# Substitutions in an antibody against a Brevundimonas DUF3768 protein

The target was a DUF3768 domain-containing protein from Brevundimonas, possibly a single domain of it: MSDDRRARICALNDQLRCNHIGGRIVLTPGVVDRGQAFLLTALDAIRRFDEFNEGCDPYGERDFGAITIGSDRLFWKIDYYDQSLTSAAVDPAEETGCVRVMTVMLAAEY

The starting antibody Fv, numbered sequentially along each chain, was: VH: EVQLVQSGAEVKKPGESLKISCKGSGYTFTYYFIGWVRQMPGKGLEWMGIIDPEDSDTRYSPSFQGQVTISADKSISTAYLQWSSLKASDTAMYYCARFAGRNITWGLDIWGQGTMVTVSS VL: DIQMTQSPSTLSASVGDRVTITCRASQSVISYIAWYQQRPGKAPKLLIYKAYNLQSGVPSRFSGSGSGTEFTLTISSLQPDDFATYYCQHSSILSPQVTFGQGTKVEIK

This is the structural model for those sequences.
């Protein structure tokens, strides 16, 4: 991927991850069942996540991470859908035609 | 029409080199990863590796690291698989395929027709 | 690192049967599971991506389910065109890896 396209993808992913803007946030039942305090703690940990390196982010898109809240391990993942939500977006560097969805899940729910 | 078209069947002798091709059309070639899959006669599918055609970032399955070279020429929308010295055990069908989305989590939605490589004395 | 094991290796079935094929991961995985159909002499065809999602143009008799270590492809009513070999495939984005199951051949009874 070109450096310019990668930078745009990362900026859009960070905007969703950190500011909850430019996409949708979806919670799995396990996360919902843990209650509001747990959710706010998890979202704050996701906002502060910074372990983007070759081992954890091999394509440099800043679209995935693992966090731990107490004894619970969670994953967060941003996926790039087309407008119909039925296929992948053609170009995730373009806001038009791309629906970003960040899913927050327990590792056990996967 | 979105498609991947592979080069024709090859009959080779041990020790010869070979480079087979996979040409994409009907879509923006550099937007999608290309993967290579081996299928030995009567056997299952084996992952070989992946390339991002835009920057040639290439990742190999451990079983194939050092055994083959994956490359691309984005100016002609073509990916390649090559051997410097073929072995009889390289006799197999080789497929190229495209991941449906920007990363490898979307499945392989478009497959080439396959290239049969036969290596025998 | 992750191994995918399909069961059964071969099954015999009749048109109209409900068929279930299982793919088991060697450790718990995110539901980045795809399923493919391969007819003899043909390239594989994507059926299901991300464990549950039907690829465009695939008949609705195909469905995916499962989580953790066990994922299932179901054919609700087997049709003549469904006699083929089926493969599961897992994608890991960490140290990116792709792993295929060994395949399940569905044969006419």
């Amino acid at each position: 991927m070109s450096d310019d396209r990668r930078a745009r993808i990362c900026a859009l992913n960070d905007q969703l991850r950190c500011n909850h803007i430019g996409g949708r946030i979806v919670l799995t039942p396990g996360v919902v069942d843990r209650g509001q305090a747990f959710l706010l703690t998890a979202l704050d940990a996701i906002r502060r996540f910074d372990e983007f390196n070759e081992g954890c982010d091999p394509y440099g898109e800043r679209d995935f991470g693992a966090i731990t809240i107490g004894s619970d391990r969670l994953f967060w993942k941003i996926d790039y859908y087309d407008q119909s939500l039925t296929s992948a977006a053609v170009d995730p560097a373009e806001e038009t035609g791309c629906v970003r969805v960040m899913t927050v899940m327990l590792a056990a729910e996967y | 029409e979105v498609q991947l078209v592979q080069s024709g069947a090859e009959v080779k002798k041990p020790g010869e080199s070979l480079k087979i091709s996979c040409k994409g059309s009907g879509y923006t070639f550099t937007y999608y990863f290309i993967g290579w899959v081996r299928q030995m006669p009567g056997k299952g599918l084996e992952w070989m590796g992946i390339i991002d055609p835009e920057d040639s970032d290439t990742r190999y399955s451990p079983s194939f690291q050092g055994q083959v070279t994956i490359s691309a020429d984005k100016s002609i929308s073509t990916a390649y698989l090559q051997w410097s010295s073929l072995k009889a055990s390289d006799t197999a069908m080789y497929y190229c395929a495209r991941f449906a989305g920007r990363n490898i989590t979307w499945g392989l939605d478009i497959w080439g027709q396959g290239t049969m490589v036969t290596v025998s004395s | 690192d992750i191994q995918m094991t399909q069961s059964p290796s071969t099954l015999s079935a009749s048109v109209g049967d409900r068929v279930t094929i299982t793919c088991r991961a060697s450790q718990s995985v995110i539901s980045y599971i795809a399923w493919y159909q391969q007819r003899p002499g043909k390239a594989p065809k994507l059926l299901i991506y991300k464990a549950y999602n039907l690829q465009s143009g695939v008949p609705s008799r195909f469905s995916g389910s499962g989580s953790g270590t066990e994922f299932t492809l179901t054919i609700s009513s087997l049709q003549p065109d469904d006699f083929a070999t089926y493969y599961c495939q897992h994608s890991s984005i960490l140290s990116p890896q792709v792993t295929f199951g060994q395949g399940t051949k569905v044969e006419i009874k």

Every structure and effect described here was computed by modelling the interface, and none was measured.

## The heavy-chain H2 loop and its partners

The first step combined heavy-chain D57G and R59W with light-chain S95T, and the variant was predicted to bind far less tightly than the starting design. R59 had formed a salt bridge with target E54 and a hydrogen bond to the backbone of target P58, while D57 and S95 had only grazed the target. Tryptophan cannot keep that charge pair, a plausible cause, although the variant had no reliable pose to inspect.

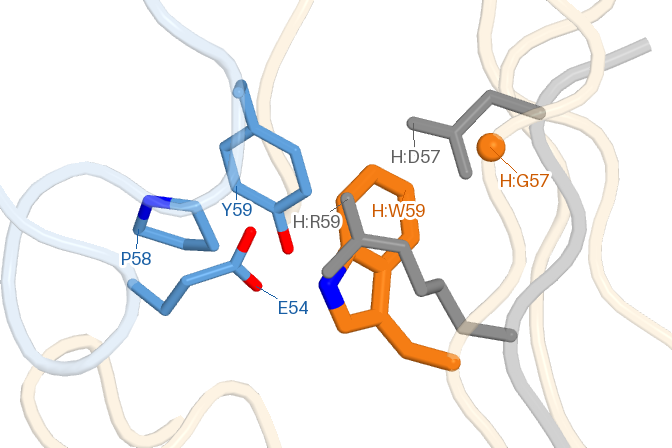
Heavy-chain R59W and D57G near target E54, P58 and Y59, with old side chains gray, new ones orange and target residues blue. Here and below, any dashes link polar atoms that lie close in one sampled model; some don't hold up in repeat predictions, and the text doesn't count them.

Next came heavy-chain D57Y with light-chain S31R and Y32L, which badly hurt predicted binding. S31 had hydrogen-bonded to the backbone of target Y110, and Y32 had rested against target K77. Crowding or a lost ring contact may have mattered, but the model could not place the variant with confidence.

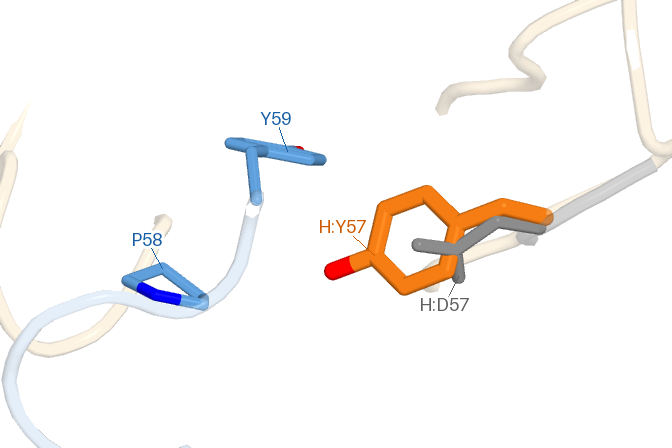
Heavy-chain D57Y, laid onto the earlier pose, near target P58 and Y59.

Heavy-chain E54Y, N103R and W106D made the antibody a much worse binder in the model, with no dependable pose. E54 had touched target M1 and S2, N103 had hydrogen-bonded to target D63, and W106 had covered target Y81, S87 and A88. A small, charged aspartate probably suited that last surface poorly.

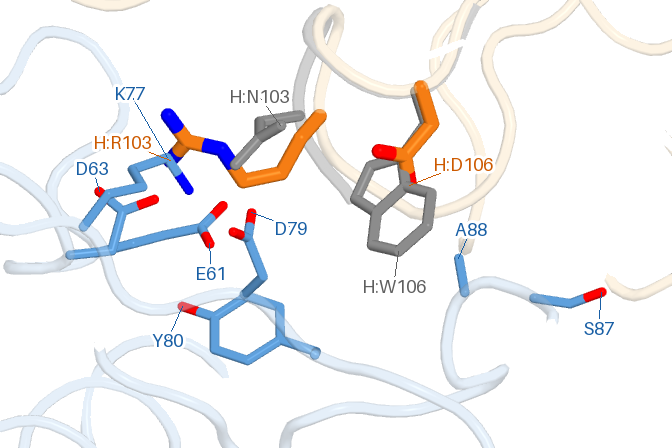
Heavy-chain W106D and N103R, laid onto the earlier pose, near target D63, D79, S87 and A88.

## The H3 loop and the target's strands

With heavy-chain E54D, T105H and W106F, predicted affinity was higher, and all three entered the working design. H105 hydrogen-bonded to target D79, which threonine had scarcely reached. F106 kept tryptophan's contacts with a smaller ring, and D54 hydrogen-bonded to the backbone of target S2. Heavy-chain N103 also gained a bond to the backbone of target Y80. The added polar contacts may explain the gain, though no substitution could be credited alone.

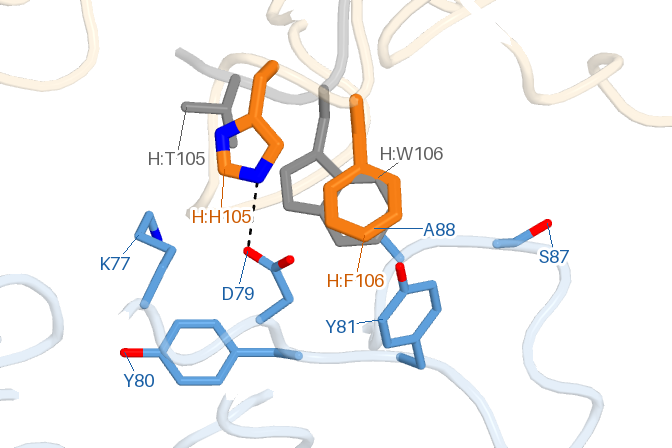
Heavy-chain W106F and T105H beside target D79, Y81, S87 and A88.

Heavy-chain Y31N, D54E and F106W with light-chain L94R severely compromised predicted affinity and left the pose uncertain. Two of these restored starting residues that had supported a complex, so suspicion fell on the others. Y31 had lain against target R5, V90 and D91, and L94 against target F64. Both were replaced by more polar side chains.

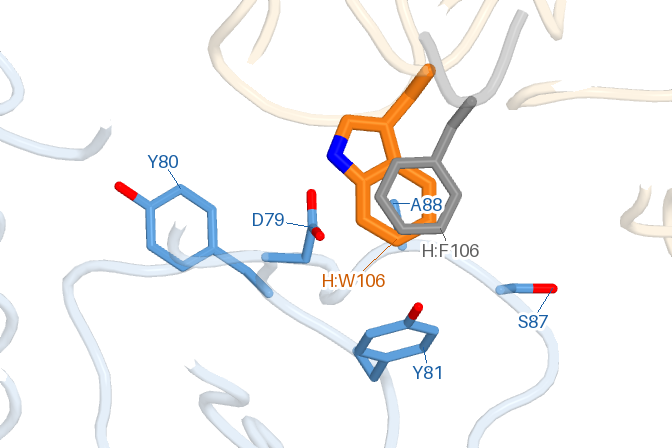
Heavy-chain F106W near target Y81, S87 and A88.

## The light-chain loops and nearby aromatic contacts

Taken alone, light-chain I93P was predicted to tighten binding, and it joined the working design. Proline touched target F64 and K77 just as isoleucine had, so local contacts did not explain the gain. Its ring restricts the backbone and may have steadied the L3 loop. Elsewhere, heavy-chain D52 gained a salt bridge to target R6 and heavy-chain I50 met target Y59, while contacts with target M1 and S2 were lost.

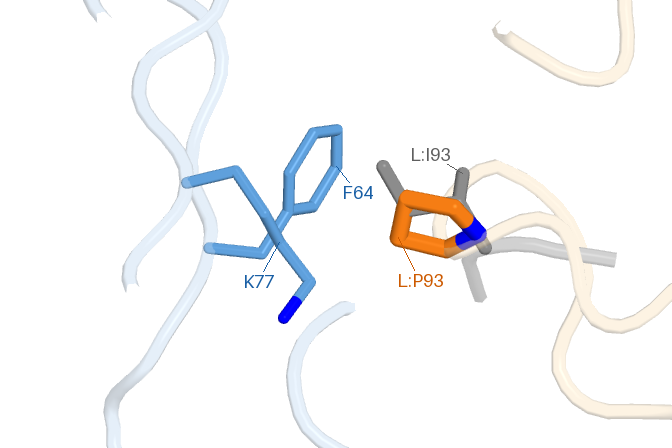
Light-chain I93P beside target F64 and K77.

The following step paired heavy-chain F33W and F106W with light-chain Y49F and K50G, and modelled binding suffered greatly. Both tryptophans kept the old packing, and W33 also reached target R6. However, F49 lacked the hydroxyl that had bonded to the backbone of target T86, and G50 gave up lysine's salt bridge to target D79 and hydrogen bond to target Y81. The bridge from heavy-chain R59 to target E54 also vanished. Extra bulk apparently did not repay these polar losses.

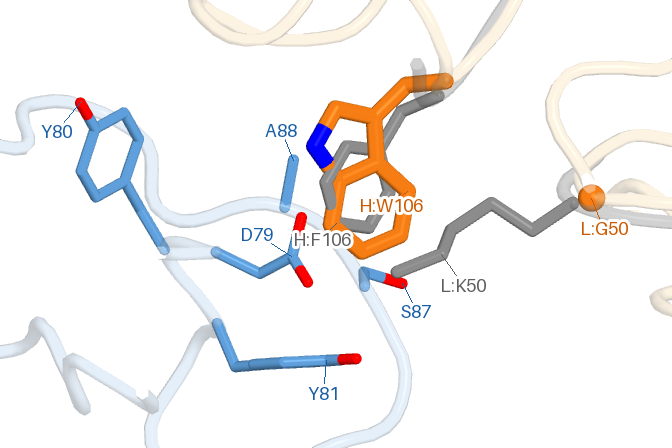
Heavy-chain F106W and light-chain K50G near target D79, Y81, S87 and A88.

Heavy-chain D54S, A100V and G101S with light-chain I30Y made predicted binding far worse, and no convincing complex emerged. D54 had touched target R5, A100 and G101 had brushed target A88, and I30 had nestled among target F64, F75 and Y110. The three enlarged side chains may have lacked room.

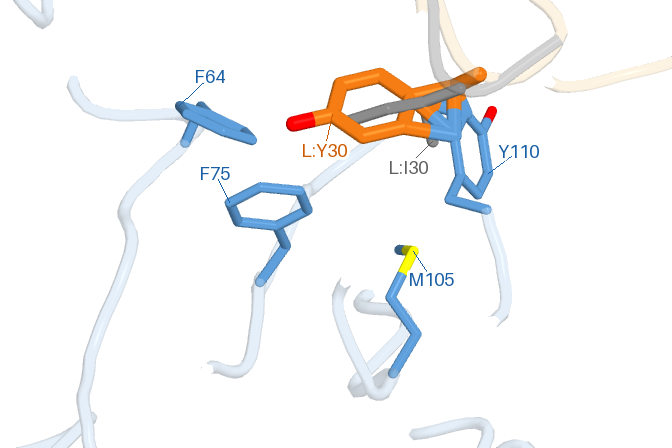
Light-chain I30Y near target F64, F75 and Y110.

For heavy-chain D57V and F106R with light-chain S31G, computed affinity was much lower and the pose unresolved. By now D57 formed a salt bridge with target R6, which valine could not keep. Arginine put a charge where F106 had covered target Y81, S87 and A88. Either seemed a likelier cause than the loss of S31, which only skimmed target Y110.

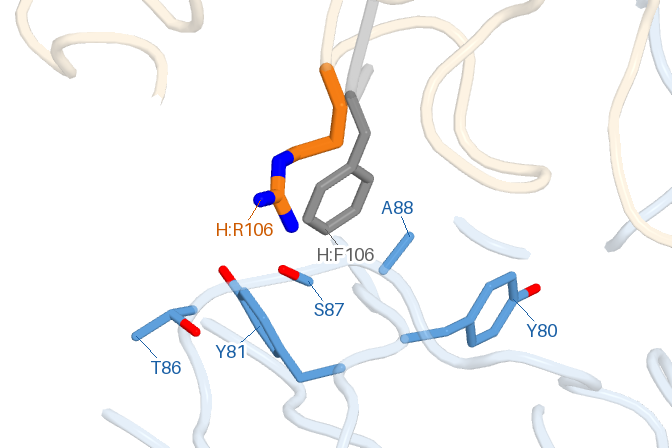
Heavy-chain F106R near target Y81, S87 and A88.

Heavy-chain D54P and D57G with light-chain S28D and L94K sharply reduced predicted affinity, again without a trustworthy pose. Glycine removed the carboxylate paired with target R6, and lysine brought charge to leucine's site on target F64 and F75. S28 had hydrogen-bonded to the backbone of target Y110, the final residue, whose terminal carboxylate might repel aspartate.

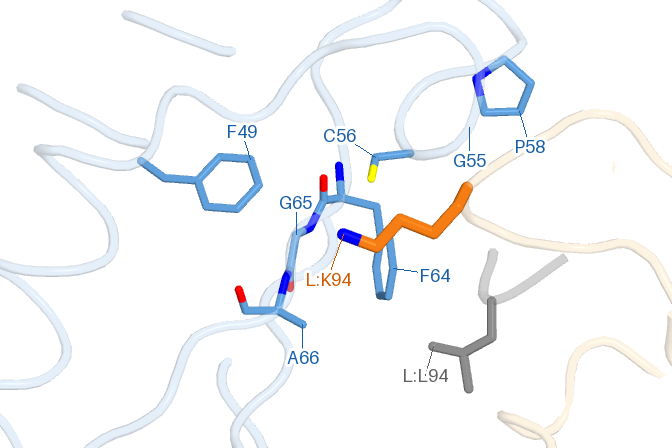
Light-chain L94K, laid onto the earlier pose, near target C56, P58 and F64.

## The framework and the loops around it

The variant with heavy-chain I50M and D52G and light-chain Y49I was expected to bind far less tightly. M50 still contacted target Y59, but G52 lost the salt bridge to target R6, and I49, in the framework, lost the hydrogen bond to target T86. The pose shifted, suggesting that these polar contacts had helped position the antibody.

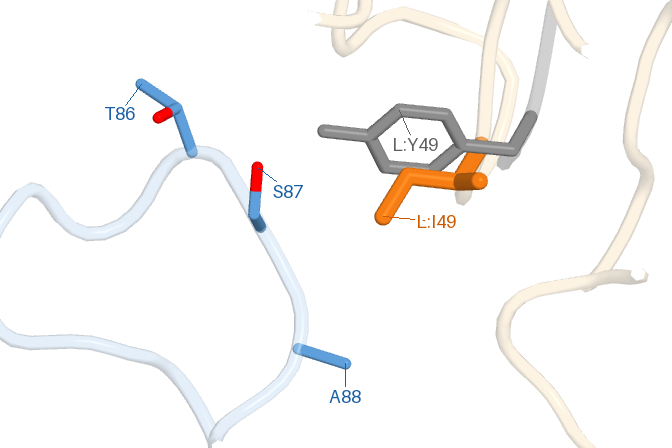
Light-chain Y49I beside target T86, S87 and A88.

Light-chain I30L, Y32F, A51N and Q97I together helped predicted binding, and all four passed into the working design. L30 kept the contacts with target F64, F75 and Y110, and F32 stayed against target K77, so a hydroxyl was unnecessary there. Positions 51 and 97 made no lasting target contact before or after. The contacts left the gain unexplained, though subtler fit or loop support was possible.

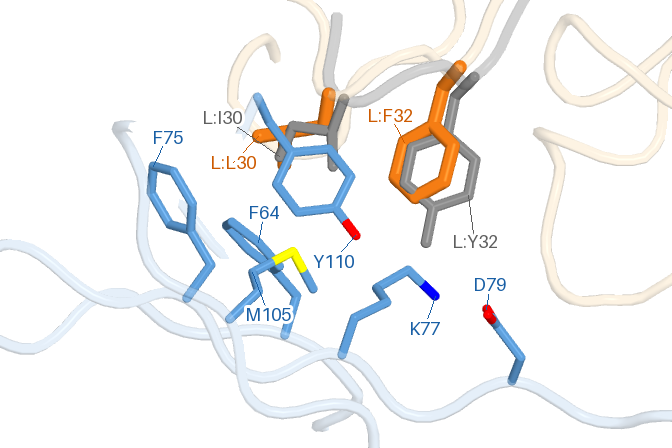
Light-chain I30L and Y32F beside target F64, F75, K77 and Y110.

Heavy-chain Y32H and N103R with light-chain P93V made modelled binding much worse and the placement unreliable. Y32 had barely met target V90, whereas N103 had hydrogen-bonded to target D63 and the backbones of target I78 and Y80. Arginine was probably too long to reproduce that network, despite the nearby acid. Valine also removed the proline beside target F64.

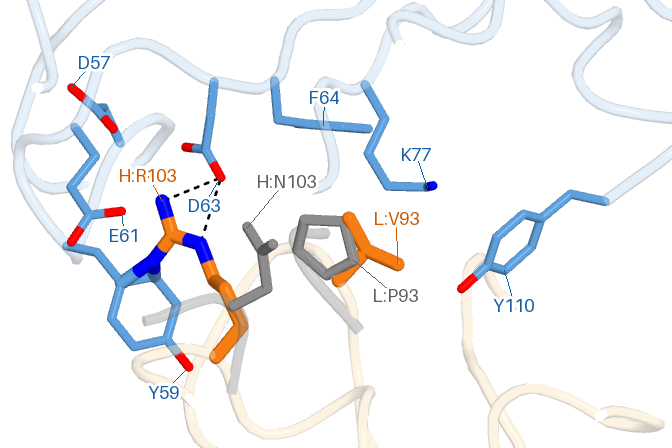
Heavy-chain N103R and light-chain P93V near target D63, F64 and K77.

With heavy-chain Y32H and light-chain Y49R and P93K, predicted affinity was far lower. H32 remained marginal, R49 kept the bond to target T86 and added one to target S87, and K93 formed a salt bridge with target D63. Yet the pose moved, heavy-chain D57 lost target R6, and heavy-chain R102 lost target I9 and Y80. The new bonds seemed to come at the expense of the overall fit.

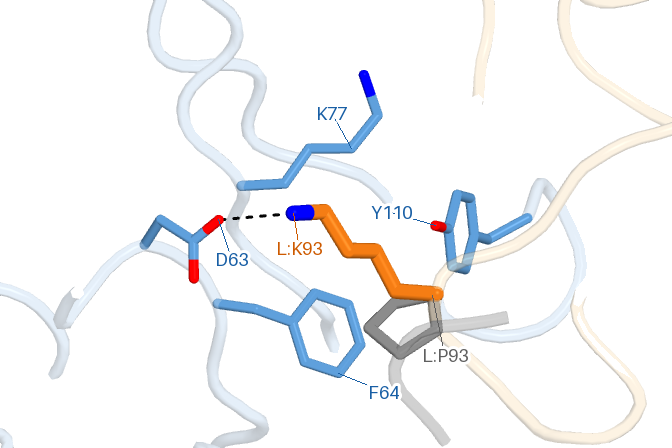
Light-chain P93K beside target D63, F64, K77 and Y110.

## The target's N-terminal helix and the interface rim

The single heavy-chain substitution D54T strongly compromised predicted affinity. Aspartate had touched target S2, while threonine touched target D3. Despite some new packing elsewhere, heavy-chain D57 lost its bridge to target R6, and heavy-chain N103 lost its bond to target Y80. An acid may suit position 54 because a helix's N-terminal end favors negative charge, which would also fit the original glutamate.

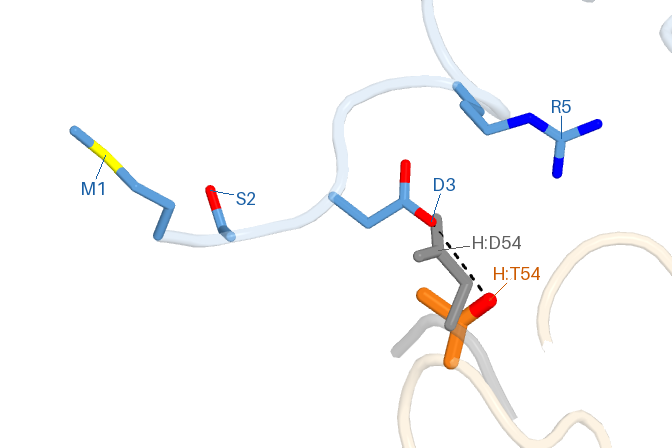
Heavy-chain D54T near target M1, S2, D3 and R5.

On its own, light-chain V98I was predicted to bind about as tightly as the working design and was not kept. Valine had made no steady target contact, and isoleucine only grazed target Y59, apparently too little to matter.

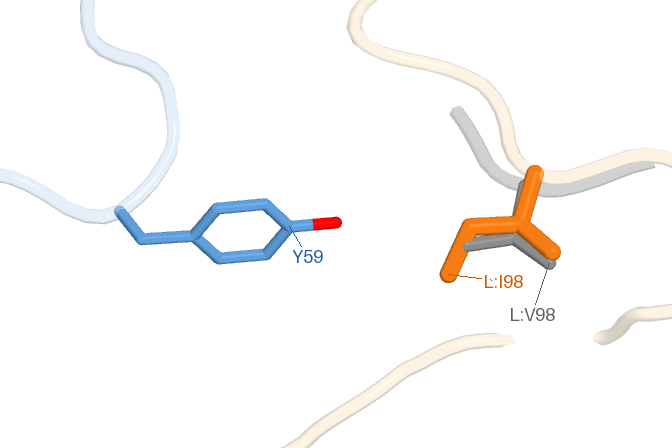
Light-chain V98I near target Y59.

Heavy-chain D54E, G101A and I104P with light-chain L30K badly hurt computed binding and gave no credible pose. Glutamate had been tolerated earlier, and G101 had only brushed target A88. More plausibly, proline distorted H3 where I104 had met target Y59, or lysine was unsuited to target F64, F75 and Y110.

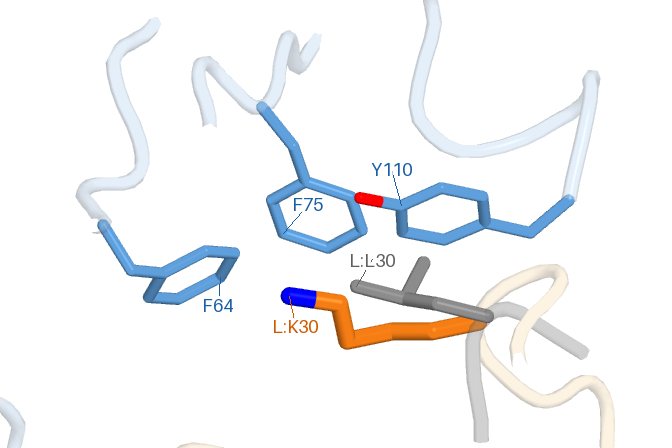
Light-chain L30K near target F64, F75 and Y110.

Heavy-chain D52E, D54S and N103R made the antibody a far weaker predicted binder, with no settled pose. Glutamate lengthened the side chain paired with target R6, serine removed the acid beside target S2, and arginine replaced asparagine's hydrogen-bonding amide. Every variant carrying N103R fared poorly, although it was never tested alone.

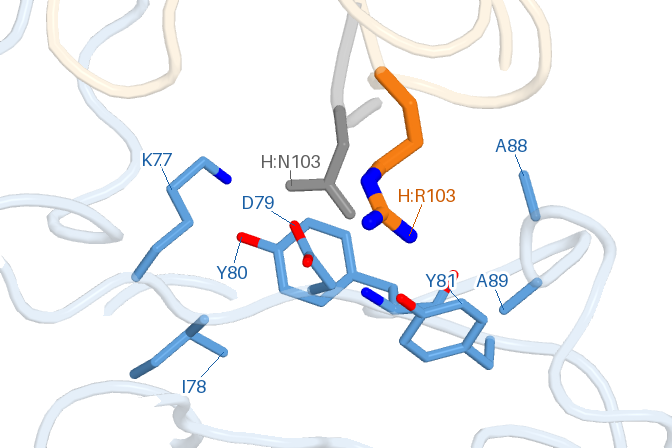
Heavy-chain N103R, laid onto the earlier pose, near target I78, D79 and Y80.

## What this target wants from a binder

The best design carried heavy-chain E54D, T105H and W106F and light-chain I30L, Y32F, A51N, I93P and Q97I. It had a confidently modelled interface and was predicted to bind far better than the start.

Its sequence was: VH: EVQLVQSGAEVKKPGESLKISCKGSGYTFTYYFIGWVRQMPGKGLEWMGIIDPDDSDTRYSPSFQGQVTISADKSISTAYLQWSSLKASDTAMYYCARFAGRNIHFGLDIWGQGTMVTVSS VL: DIQMTQSPSTLSASVGDRVTITCRASQSVLSFIAWYQQRPGKAPKLLIYKNYNLQSGVPSRFSGSGSGTEFTLTISSLQPDDFATYYCQHSSPLSPIVTFGQGTKVEIK

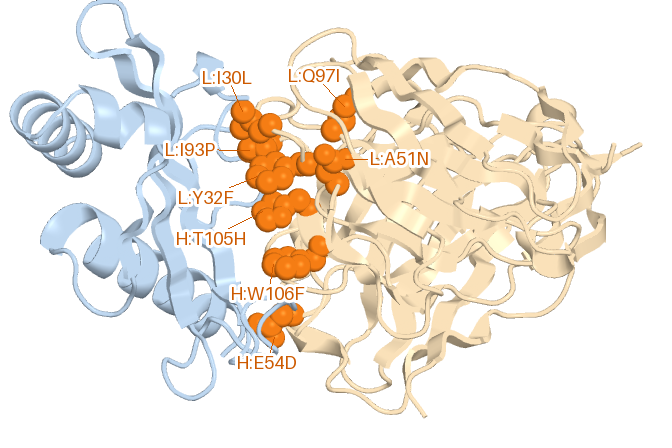
The final complex, with the target pale blue, the binder pale orange and side chains that differ from the start as orange spheres.

On the heavy chain, the predictions favored an acidic H2 loop, with D52, D55 and D57 around target R6 and D54 at the start of the helix. R59 and R102 paired with target E54 and E61, respectively. N103 and H105 supplied hydrogen bonds around target D63 and the strand from I78 to Y80, while aromatic rings at 31 and 106 covered target V90 and Y81, respectively.

On the light chain, they favored aliphatic residues at 30 and 94 against target F64 and F75, a ring at 32 against target K77, and proline at 93. Y49 supplied a hydrogen bond to target T86, and K50 a positive charge for target D79.

The predictions disfavored threonine at heavy-chain 54. Less certainly, since those substitutions came in groups, they also argued against removing established salt bridges, putting arginine at heavy-chain 103, and placing charges on the hydrophobic contacts.